# Varying a nanobody against a bacterial branching enzyme

A lysine, with its long flexible stem and positively charged tip, sits between a serine and a methionine on one strand of our target. The protein is a 1,4-alpha-glucan branching enzyme from Pseudomonadota, possibly just one domain of it, and the binder is a 124-residue nanobody.

Target sequence: MAETTTDHQTVREWAERHQGKPAAVRSTHKGGDVGIVRIMFPDAPNSEHDALVEISWDEFFDEFEKKQLALLYEPDSMFSKMVSRENAGGRGH

Starting nanobody: QVQLQESGGGLVQPGGSLRLSCAASGRIDSRDAMGWFRQAPGKGREFVASIIGPGGVIDYTDSVKGRFTISRDNAKNTMYLQMNNLKPEDTATYYCARAGPNTSALEEAEYDHWGQGTQVTVSS

The two are predicted to dock like this:
Amino acid sequence: MAETTTDHQTVREWAERHQGKPAAVRSTHKGGDVGIVRIMFPDAPNSEHDALVEISWDEFFDEFEKKQLALLYEPDSMFSKMVSRENAGGRGH
Amino acid sequence: QVQLQESGGGLVQPGGSLRLSCAASGRIDSRDAMGWFRQAPGKGREFVASIIGPGGVIDYTDSVKGRFTISRDNAKNTMYLQMNNLKPEDTATYYCARAGPNTSALEEAEYDHWGQGTQVTVSS
């Protein structure tokens, strides 16, 4: 069942439990701009490593807060999406 | 492969309403994001709204909150955008799009399948 969170420790623990790593979309990661952030799963069947660059959790969470994001995730799978914190907080959590 | 087709655009007076549809051919995973973007003449394409799964997370750009409603009918493999209280600044070509798993639902660059667009013109 999908959940949303803005808690940094929850995001990090979920990602690491599923071997996920903080990443940015390569084409947007330049000039001091972290760019579009994701959680990537290097061992997943559709791993698009060439399109992503691994970043630090510090970089990830700086961008996460700057853009006011939330993580939509399934606790027991590798599914996640970055969504708006403002709208996600109002949807029955 | 997924193909998307928008419909429902047209000419409407300010304050009017339109309902856009986005029919998908092929499978759309319930966990994929479906989104609406729009492009006014001479401007870049901007995010309007997104929806993930039936009754899932919905996002809107600030300028359309309270006026536009996105919805999704998985049985018909169709997404909708109900646009109420339309304003001249809503005039644009509207595109539906799909983004796969583990992407951002808010960023144009993350959407990998796009429709051809439908024109919405709001004019007195």
């Amino acid at each position: 069942m999908a959940e949303t969170t803005t808690d940094h420790q929850t995001v990090r623990e979920w990602a690491e439990r599923h071997q996920g790593k903080p990443a940015a979309v390569r084409s947007t990661h330049k000039g001091g701009d972290v760019g579009i952030v994701r959680i990537m799963f290097p061992d997943a069947p559709n791993s698009e490593h060439d399109a992503l660059v691994e970043i630090s959790w510090d970089e990830f969470f700086d961008e996460f807060e700057k853009k006011q994001l939330a993580l939509l995730y399934e606790p027991d799978s590798m599914f996640s999406k970055m969504v708006s914190r403002e709208n996600a907080g109002g949807r029955g959590h | 492969q997924v193909q998307l087709q928008e419909s429902g655009g047209g000419l409407v007076q300010p304050g009017g309403s339109l309902r856009l549809s986005c029919a998908a051919s092929g499978r759309i995973d319930s966990r994929d994001a479906m989104g609406w973007f729009r492009q006014a003449p001479g401007k870049g394409r901007e995010f309007v709204a997104s929806i993930i799964g039936p009754g899932g997370v919905i996002d809107y750009t600030d300028s359309v909150k309270g006026r536009f409603t996105i919805s999704r009918d998985n049985a018909k493999n169709t997404m909708y955008l109900q646009m109420n209280n339309l304003k001249p600044e809503d005039t644009a070509t509207y595109y539906c799009a799909r983004a796969g798993p583990n992407t951002s639902a808010l960023e144009e660059a993350e959407y990998d399948h796009w429709g051809q667009g439908t024109q919405v013109t709001v004019s007195s």

Every structure and outcome here is computed, and none is backed by a binding measurement. Residues are numbered sequentially along each chain, without an antibody numbering scheme. Each step changes the binding loops (CDRs) of the parent sequence, meaning the best design so far, and only a variant that beats the parent replaces it.

## Step 1: A99W

The binder's Ala99, in CDR3, becomes tryptophan. The starting design has no reliable placement on the target, so the alanine has no known partners.

With A99W in place, the binder is predicted to underperform the parent sequence. It still finds no settled position, so contacts cannot explain the decline.

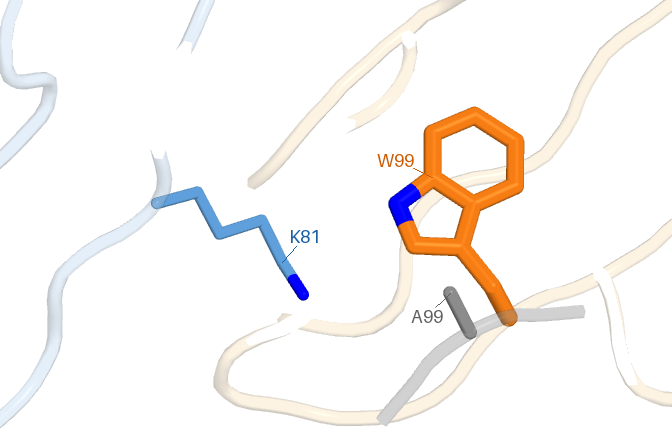
A99W near the target's Lys81, with the old side chain in gray, the new one in orange and target residues in blue. Each close-up shows one of several predicted models, with close polar atoms joined by dashes; the text counts only contacts that most of the models share.

## Step 2: T103R

Thr103, also in the still unplaced CDR3, becomes arginine.

The predicted verdict is a greatly improved binder, and T103R is kept. The nanobody now docks, with Arg103 forming a salt bridge to the target's Glu48 and a backbone hydrogen bond to its Lys81. Arginine's reach and charge probably anchor the loop, despite the nearby positive charge of the target's Arg38.

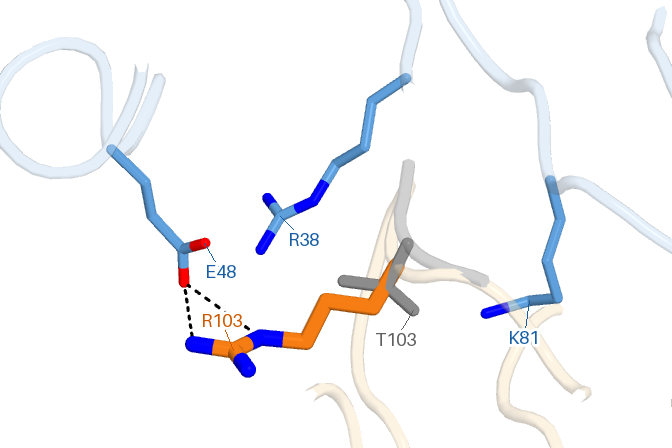
T103R with the target's Arg38, Glu48 and Lys81.

## Step 3: V57I and P101G

Val57 in CDR2 rests against the target's Leu72 and Val83, while Pro101 in CDR3 has no consistent partner.

In modelled binding, the advantage goes to the variant, which becomes the parent. Ile57 keeps the same hydrophobic neighbors, Gly101 makes a backbone hydrogen bond to the target's Lys81, and the binder's Arg103 now lies against the target's Arg38. Glycine may free the loop to approach the strand, though either change could account for the gain.

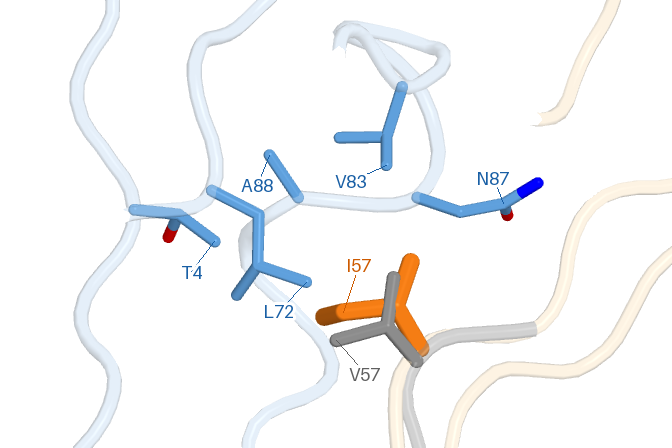
V57I with target residues including Leu72 and Val83.

## Step 4: R31S, I58L and N102R

Arg31 in CDR1 forms a salt bridge with the target's Glu74 and leans on its Phe79. Ile58 in CDR2 grazes the target's Asn87, and Asn102 in CDR3 hydrogen-bonds to the backbone of its Ser80.

With these changes, the binder likely ranks far below the parent sequence. Its placement becomes uncertain. Serine cannot replace the salt bridge, and arginine may be too long for Asn102's spot, but the effects cannot be separated.

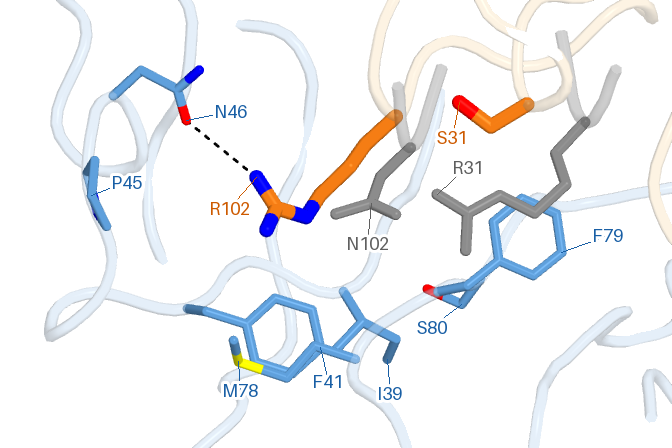
N102R and R31S with target residues including Met78, Phe79 and Ser80.

## Step 5: R103G, L106Q and E107D

All three lie in CDR3. Arg103 pairs with the target's Glu48, Leu106 covers its Val83 and Ser84, and Glu107 touches its Ile36 while forming a salt bridge with its Lys67.

The expected outcome for binding is a steep decline. No dependable complex emerges. Removing the arginine that first brought docking is a plausible cause, although a polar residue at 106 and a shorter acid at 107 may also hurt.

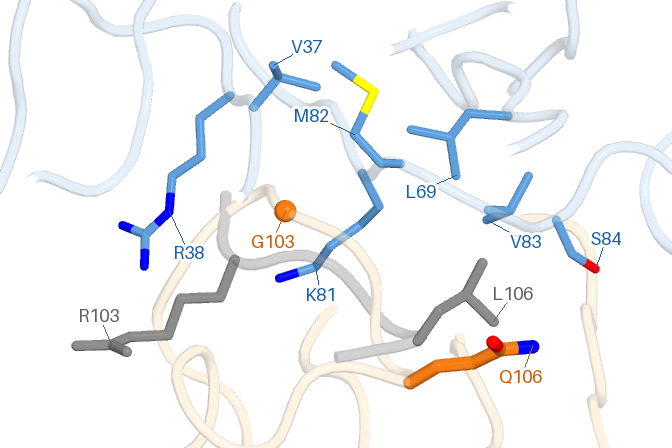
R103G and L106Q with target residues including Arg38, Val83 and Ser84.

## Step 6: I52R, I58T and A105L

In CDR2, Ile52 sits against the target's Leu72 and Ile58 brushes its Asn87. In CDR3, Ala105 shares a backbone-to-backbone hydrogen bond with the target's Met82.

So changed, the binder appears in the model to fall far short of the parent sequence. It loses its defined position. Arginine brings charge to a hydrophobic contact, and leucine may crowd the closely paired backbones.

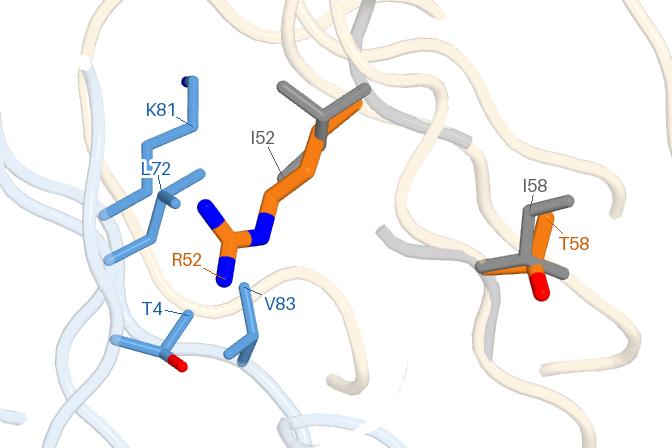
I52R and I58T, laid onto the parent's pose, with target residues including Leu72, Lys81 and Val83.

## Step 7: A33E and S104V

Ala33 in CDR1 lies against the target's Lys81, and Ser104 in CDR3 lightly touches its Ile36 and Met82.

The computed verdict is a severely impaired binder, with no trustworthy docking. A glutamate beside a lysine looks attractive on paper, but a salt bridge needs room and the right geometry. Either position may simply require a small residue.

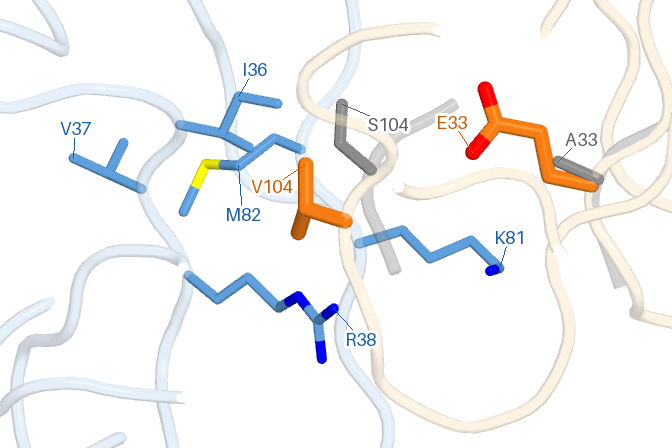
S104V and A33E, laid onto the parent's pose, with target residues including Ile36, Lys81 and Met82.

## Step 8: R103F and L106E

The binder's Arg103 lies along the target's Arg38 and pairs with its Glu48, while Leu106 contacts the target's Val83 and Ser84.

Predicted binding favors the parent sequence by a wide margin. The variant has no stable placement. Phenylalanine could stack on an arginine but cannot form a salt bridge, and glutamate is probably a poor cover for a valine.

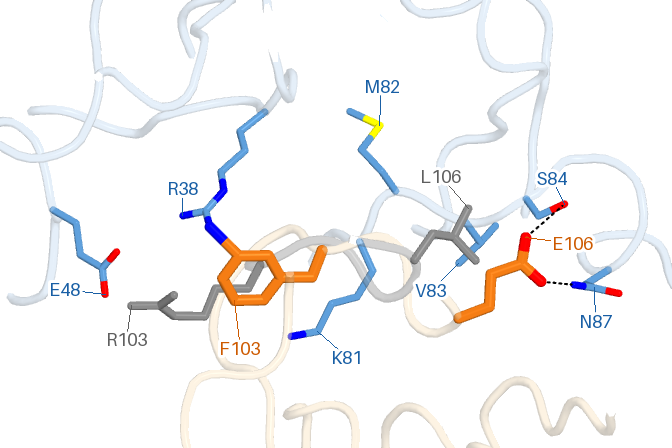
R103F and L106E with target residues including Arg38, Glu48 and Val83.

## Step 9: I57F, I58R and E110D

The binder's Ile57 touches the target's Leu72 and Val83, and Ile58 skims its Asn87. Glu110 in CDR3 meets the target's Ile36 and forms a salt bridge with its Arg38.

This variant is expected to rank well below the parent sequence, although it still docks. Phe57 reaches the target's Thr4, Leu72 and Ala88 but leaves Val83, Arg58 makes a backbone hydrogen bond to Asn87, and Asp110 keeps the same partners. The binder's Leu106 loses touch with the target's Ser84. These modest shifts do not clearly explain so large a drop.

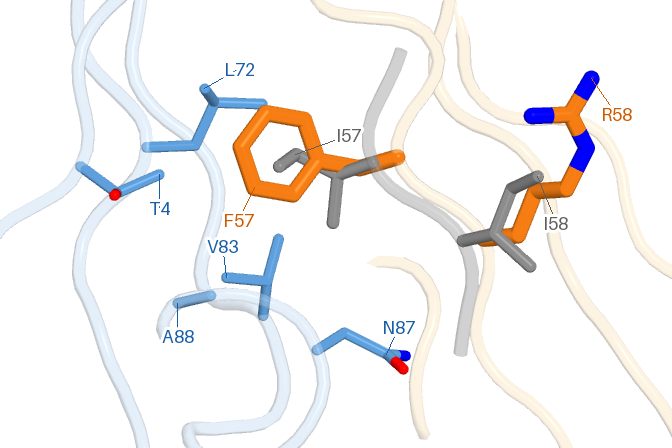
I57F and I58R with target residues including Thr4, Leu72, Asn87 and Ala88.

## Step 10: P54I and A99S

Pro54 in CDR2 has no lasting contact with the target. The binder's Ala99 makes a backbone hydrogen bond to the target's Lys81.

The predicted outcome for binding is an improvement, and both changes are kept. Ile54 nestles against the target's Ala2, Glu74 and Phe79, while Ser99 preserves the backbone bond. Covering this partly hydrophobic patch is a likely benefit, though the serine may contribute too.

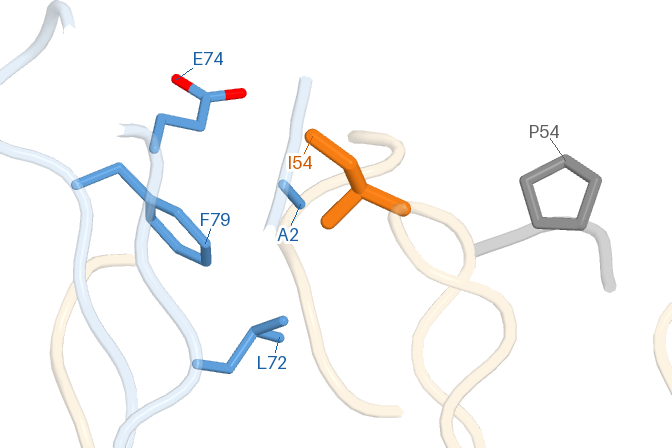
P54I, with the old binder laid onto the new pose, beside the target's Ala2, Leu72, Glu74 and Phe79.

## Step 11: I58S, D59L and G100S

In CDR2, Ile58 now has a backbone hydrogen bond to the target's Asn87, and Asp59 hydrogen-bonds to that same residue and to the backbone of the target's Ser84. Gly100 in CDR3 just reaches the target's Lys81.

With these changes in place, the binder is predicted to outbind the parent sequence, and replaces it. Ser58 has no regular partner and Ser100 remains marginal. Leu59 takes over from Ile57 against the target's Val83, and the binder's Ile52 and Ala105 close in on Lys81. Snugger hydrophobic packing may outweigh the lost hydrogen bonds, which water can readily replace at a surface.

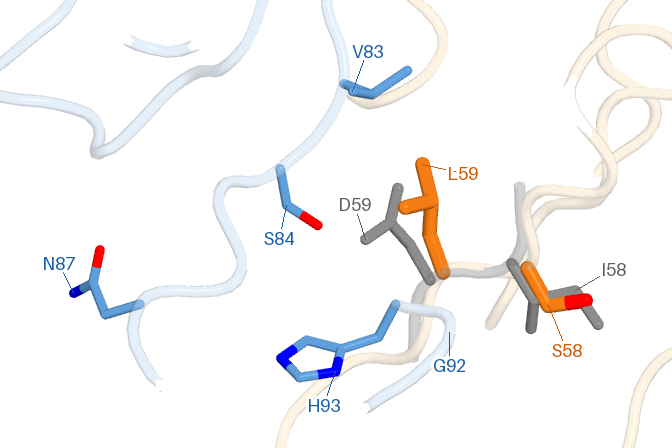
D59L and I58S with target residues including Val83, Ser84 and Asn87.

## Step 12: R31V and R103D

Both binder arginines form salt bridges, Arg31 with the target's Glu74 and Arg103 with its Glu48.

The modelled verdict is a much weaker binder, lacking a credible position. Aspartate at 103 might seem a match for the target's Arg38, but it is short and would repel Glu48. Losing both salt bridges probably explains the result.

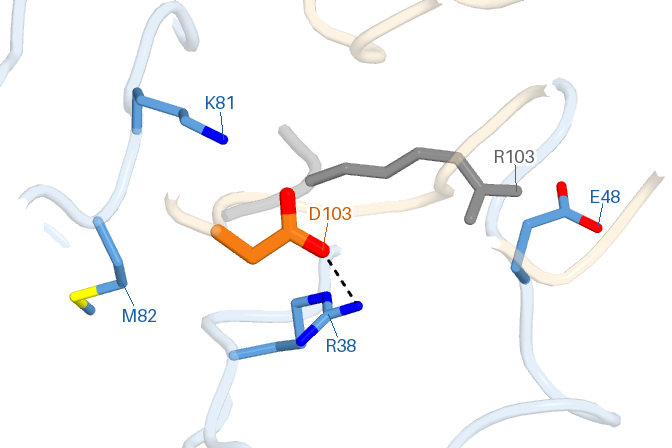
R103D with target residues including Arg38, Glu48 and Lys81.

## Step 13: S99N and S100K

The binder's Ser99 now hydrogen-bonds to the target's Lys81 through both backbone and side chain, while Ser100 only grazes it.

On computed binding, the parent sequence has the advantage. Asn99 still bonds to Lys81 but loses the backbone interaction, and Lys100 makes only glancing contact. That lost bond, or repulsion between the lysines, could be responsible.

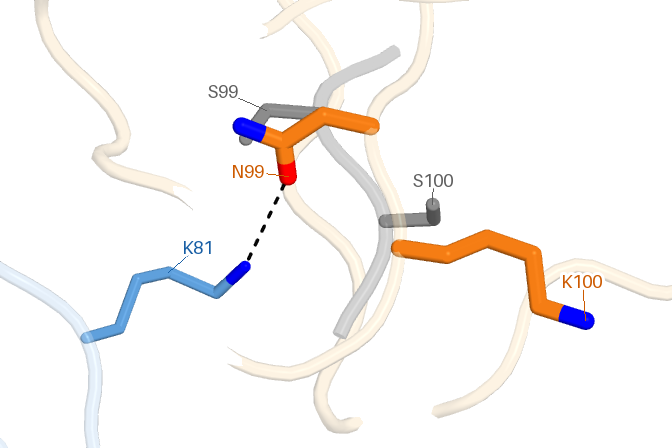
S99N and S100K with the target's Lys81.

## Step 14: S99A and S104Q

Ser99 returns to alanine, removing the hydroxyl that bonds to the target's Lys81. The binder's Ser104 lightly contacts the target's Lys81 and Met82.

The variant likely ranks far below the parent sequence as a binder. Ala99 retains the backbone bond, and Gln104 presses against the target's Ile36 and Met82 and hydrogen-bonds to its Val37 backbone. However, the binder's Ala105 no longer rests on Lys81. Since earlier parents docked with Ala99, glutamine may be displacing the loop, though the missing hydroxyl could also matter.

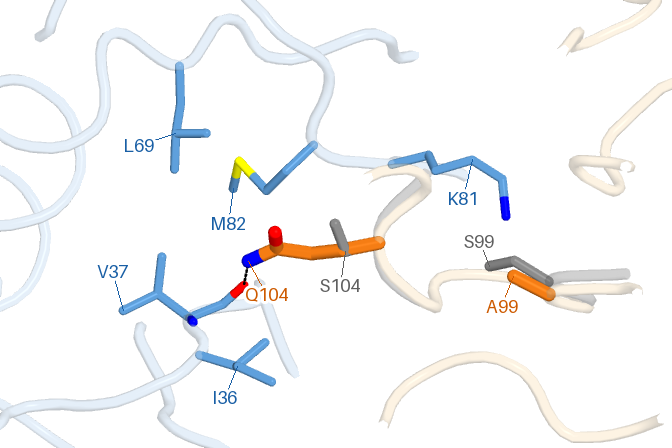
S104Q and S99A with target residues including Ile36, Val37, Lys81 and Met82.

## Step 15: R31D, N102Y and A105Q

The binder's Arg31 engages the target's Glu74 and Phe79, Asn102 hydrogen-bonds to its backbone at Met78 and Ser80, and Ala105 fits against its Lys81 and Met82.

The predicted result for binding is a sharp decline. The docking becomes unreliable. Aspartate would face another acid, and the two larger side chains may keep CDR3 from reaching the target's backbone.

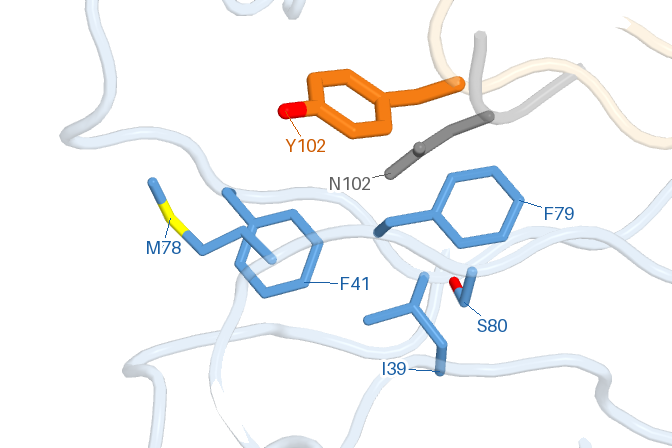
N102Y, laid onto the parent's pose, with target residues including Met78, Phe79 and Ser80.

## Step 16: S58I and S99W

The binder's Ser58 has no steady partner, while Ser99 hydrogen-bonds to the target's Lys81.

With both changes, the binder is predicted to trail the parent sequence badly. It has no convincing placement. Tryptophan's bulk is the likelier cause, since earlier parents carried Ile58 and A99W alone was unfavorable in step 1.

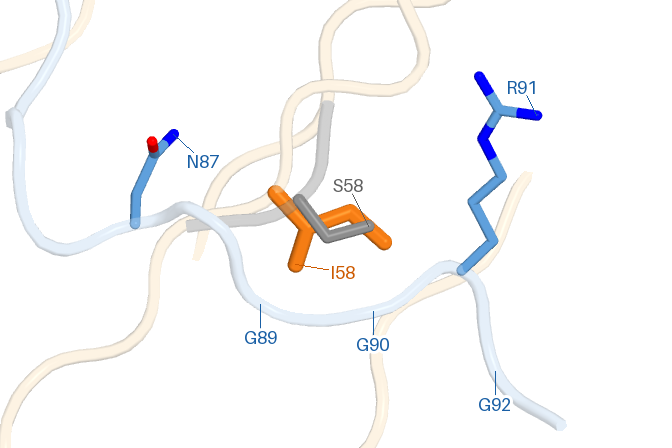
S58I with target residues including Asn87 and Gly92.

## Step 17: S100I

The binder's Ser100 makes only slight contact with the target's Lys81.

The predicted verdict is a roughly equivalent binder, so the parent stays. Ile100 touches the lysine just as lightly, suggesting that this side chain contributes little.

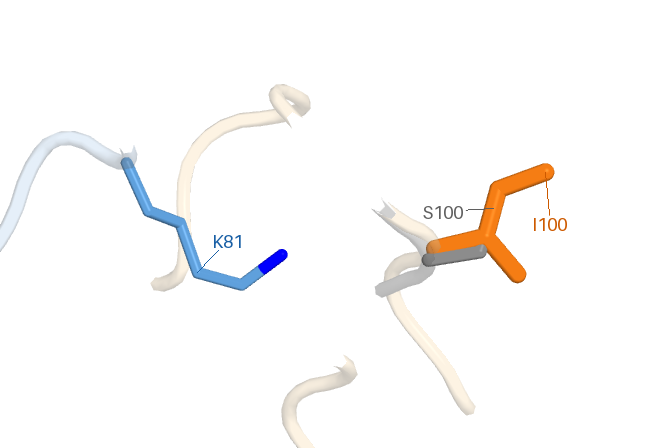
S100I with the target's Lys81.

## What this target wants from a binder

The best design comes from step 11 and carries P54I, V57I, I58S, D59L, A99S, G100S, P101G and T103R. It is predicted to bind far better than the starting nanobody, with a confidently modelled interface.

Final nanobody: QVQLQESGGGLVQPGGSLRLSCAASGRIDSRDAMGWFRQAPGKGREFVASIIGIGGISLYTDSVKGRFTISRDNAKNTMYLQMNNLKPEDTATYYCARSSGNRSALEEAEYDHWGQGTQVTVSS

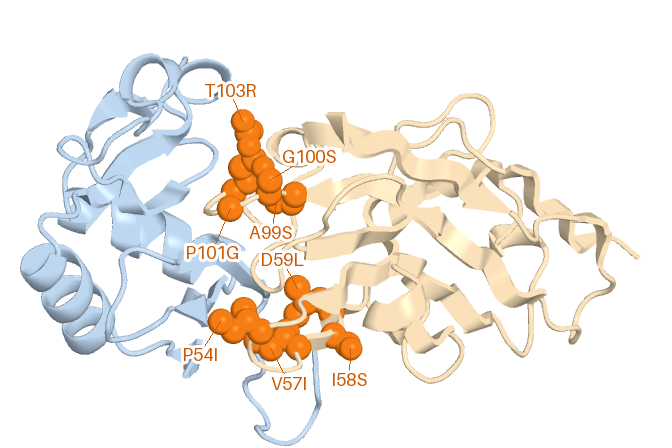
The final complex, with the target in pale blue, the binder in pale orange and side chains that differ from the start as orange spheres.

The predictions favor a binder built around the target's Lys81 and its strand. Ser99, Gly101 and Arg103 hydrogen-bond to the lysine, while Ala33, Ile52 and Ala105 flank it. Asn102 and Ala105 bond to the neighboring target backbone. Small residues appear to suit binder positions 33, 99, 101, 104 and 105, whereas 100 accepts serine or isoleucine.

Around this core, they favor long, complementary charged side chains. Arg103, facing the target's Glu48, is the only change shown to help on its own. The binder's Arg31, Glu107 and Glu110 pair with the target's Glu74, Lys67 and Arg38, respectively. Aliphatic side chains at binder positions 52, 54, 57, 59 and 106 cover the target's Leu72, Phe79 and Val83.

The predictions disfavor replacing either arginine, adding bulk where CDR3 meets the strand, and putting polar or charged groups at 52 or 106, although most of this evidence comes from combined changes. New contacts alone do not make a better design: in steps 9 and 14 they come with large predicted losses.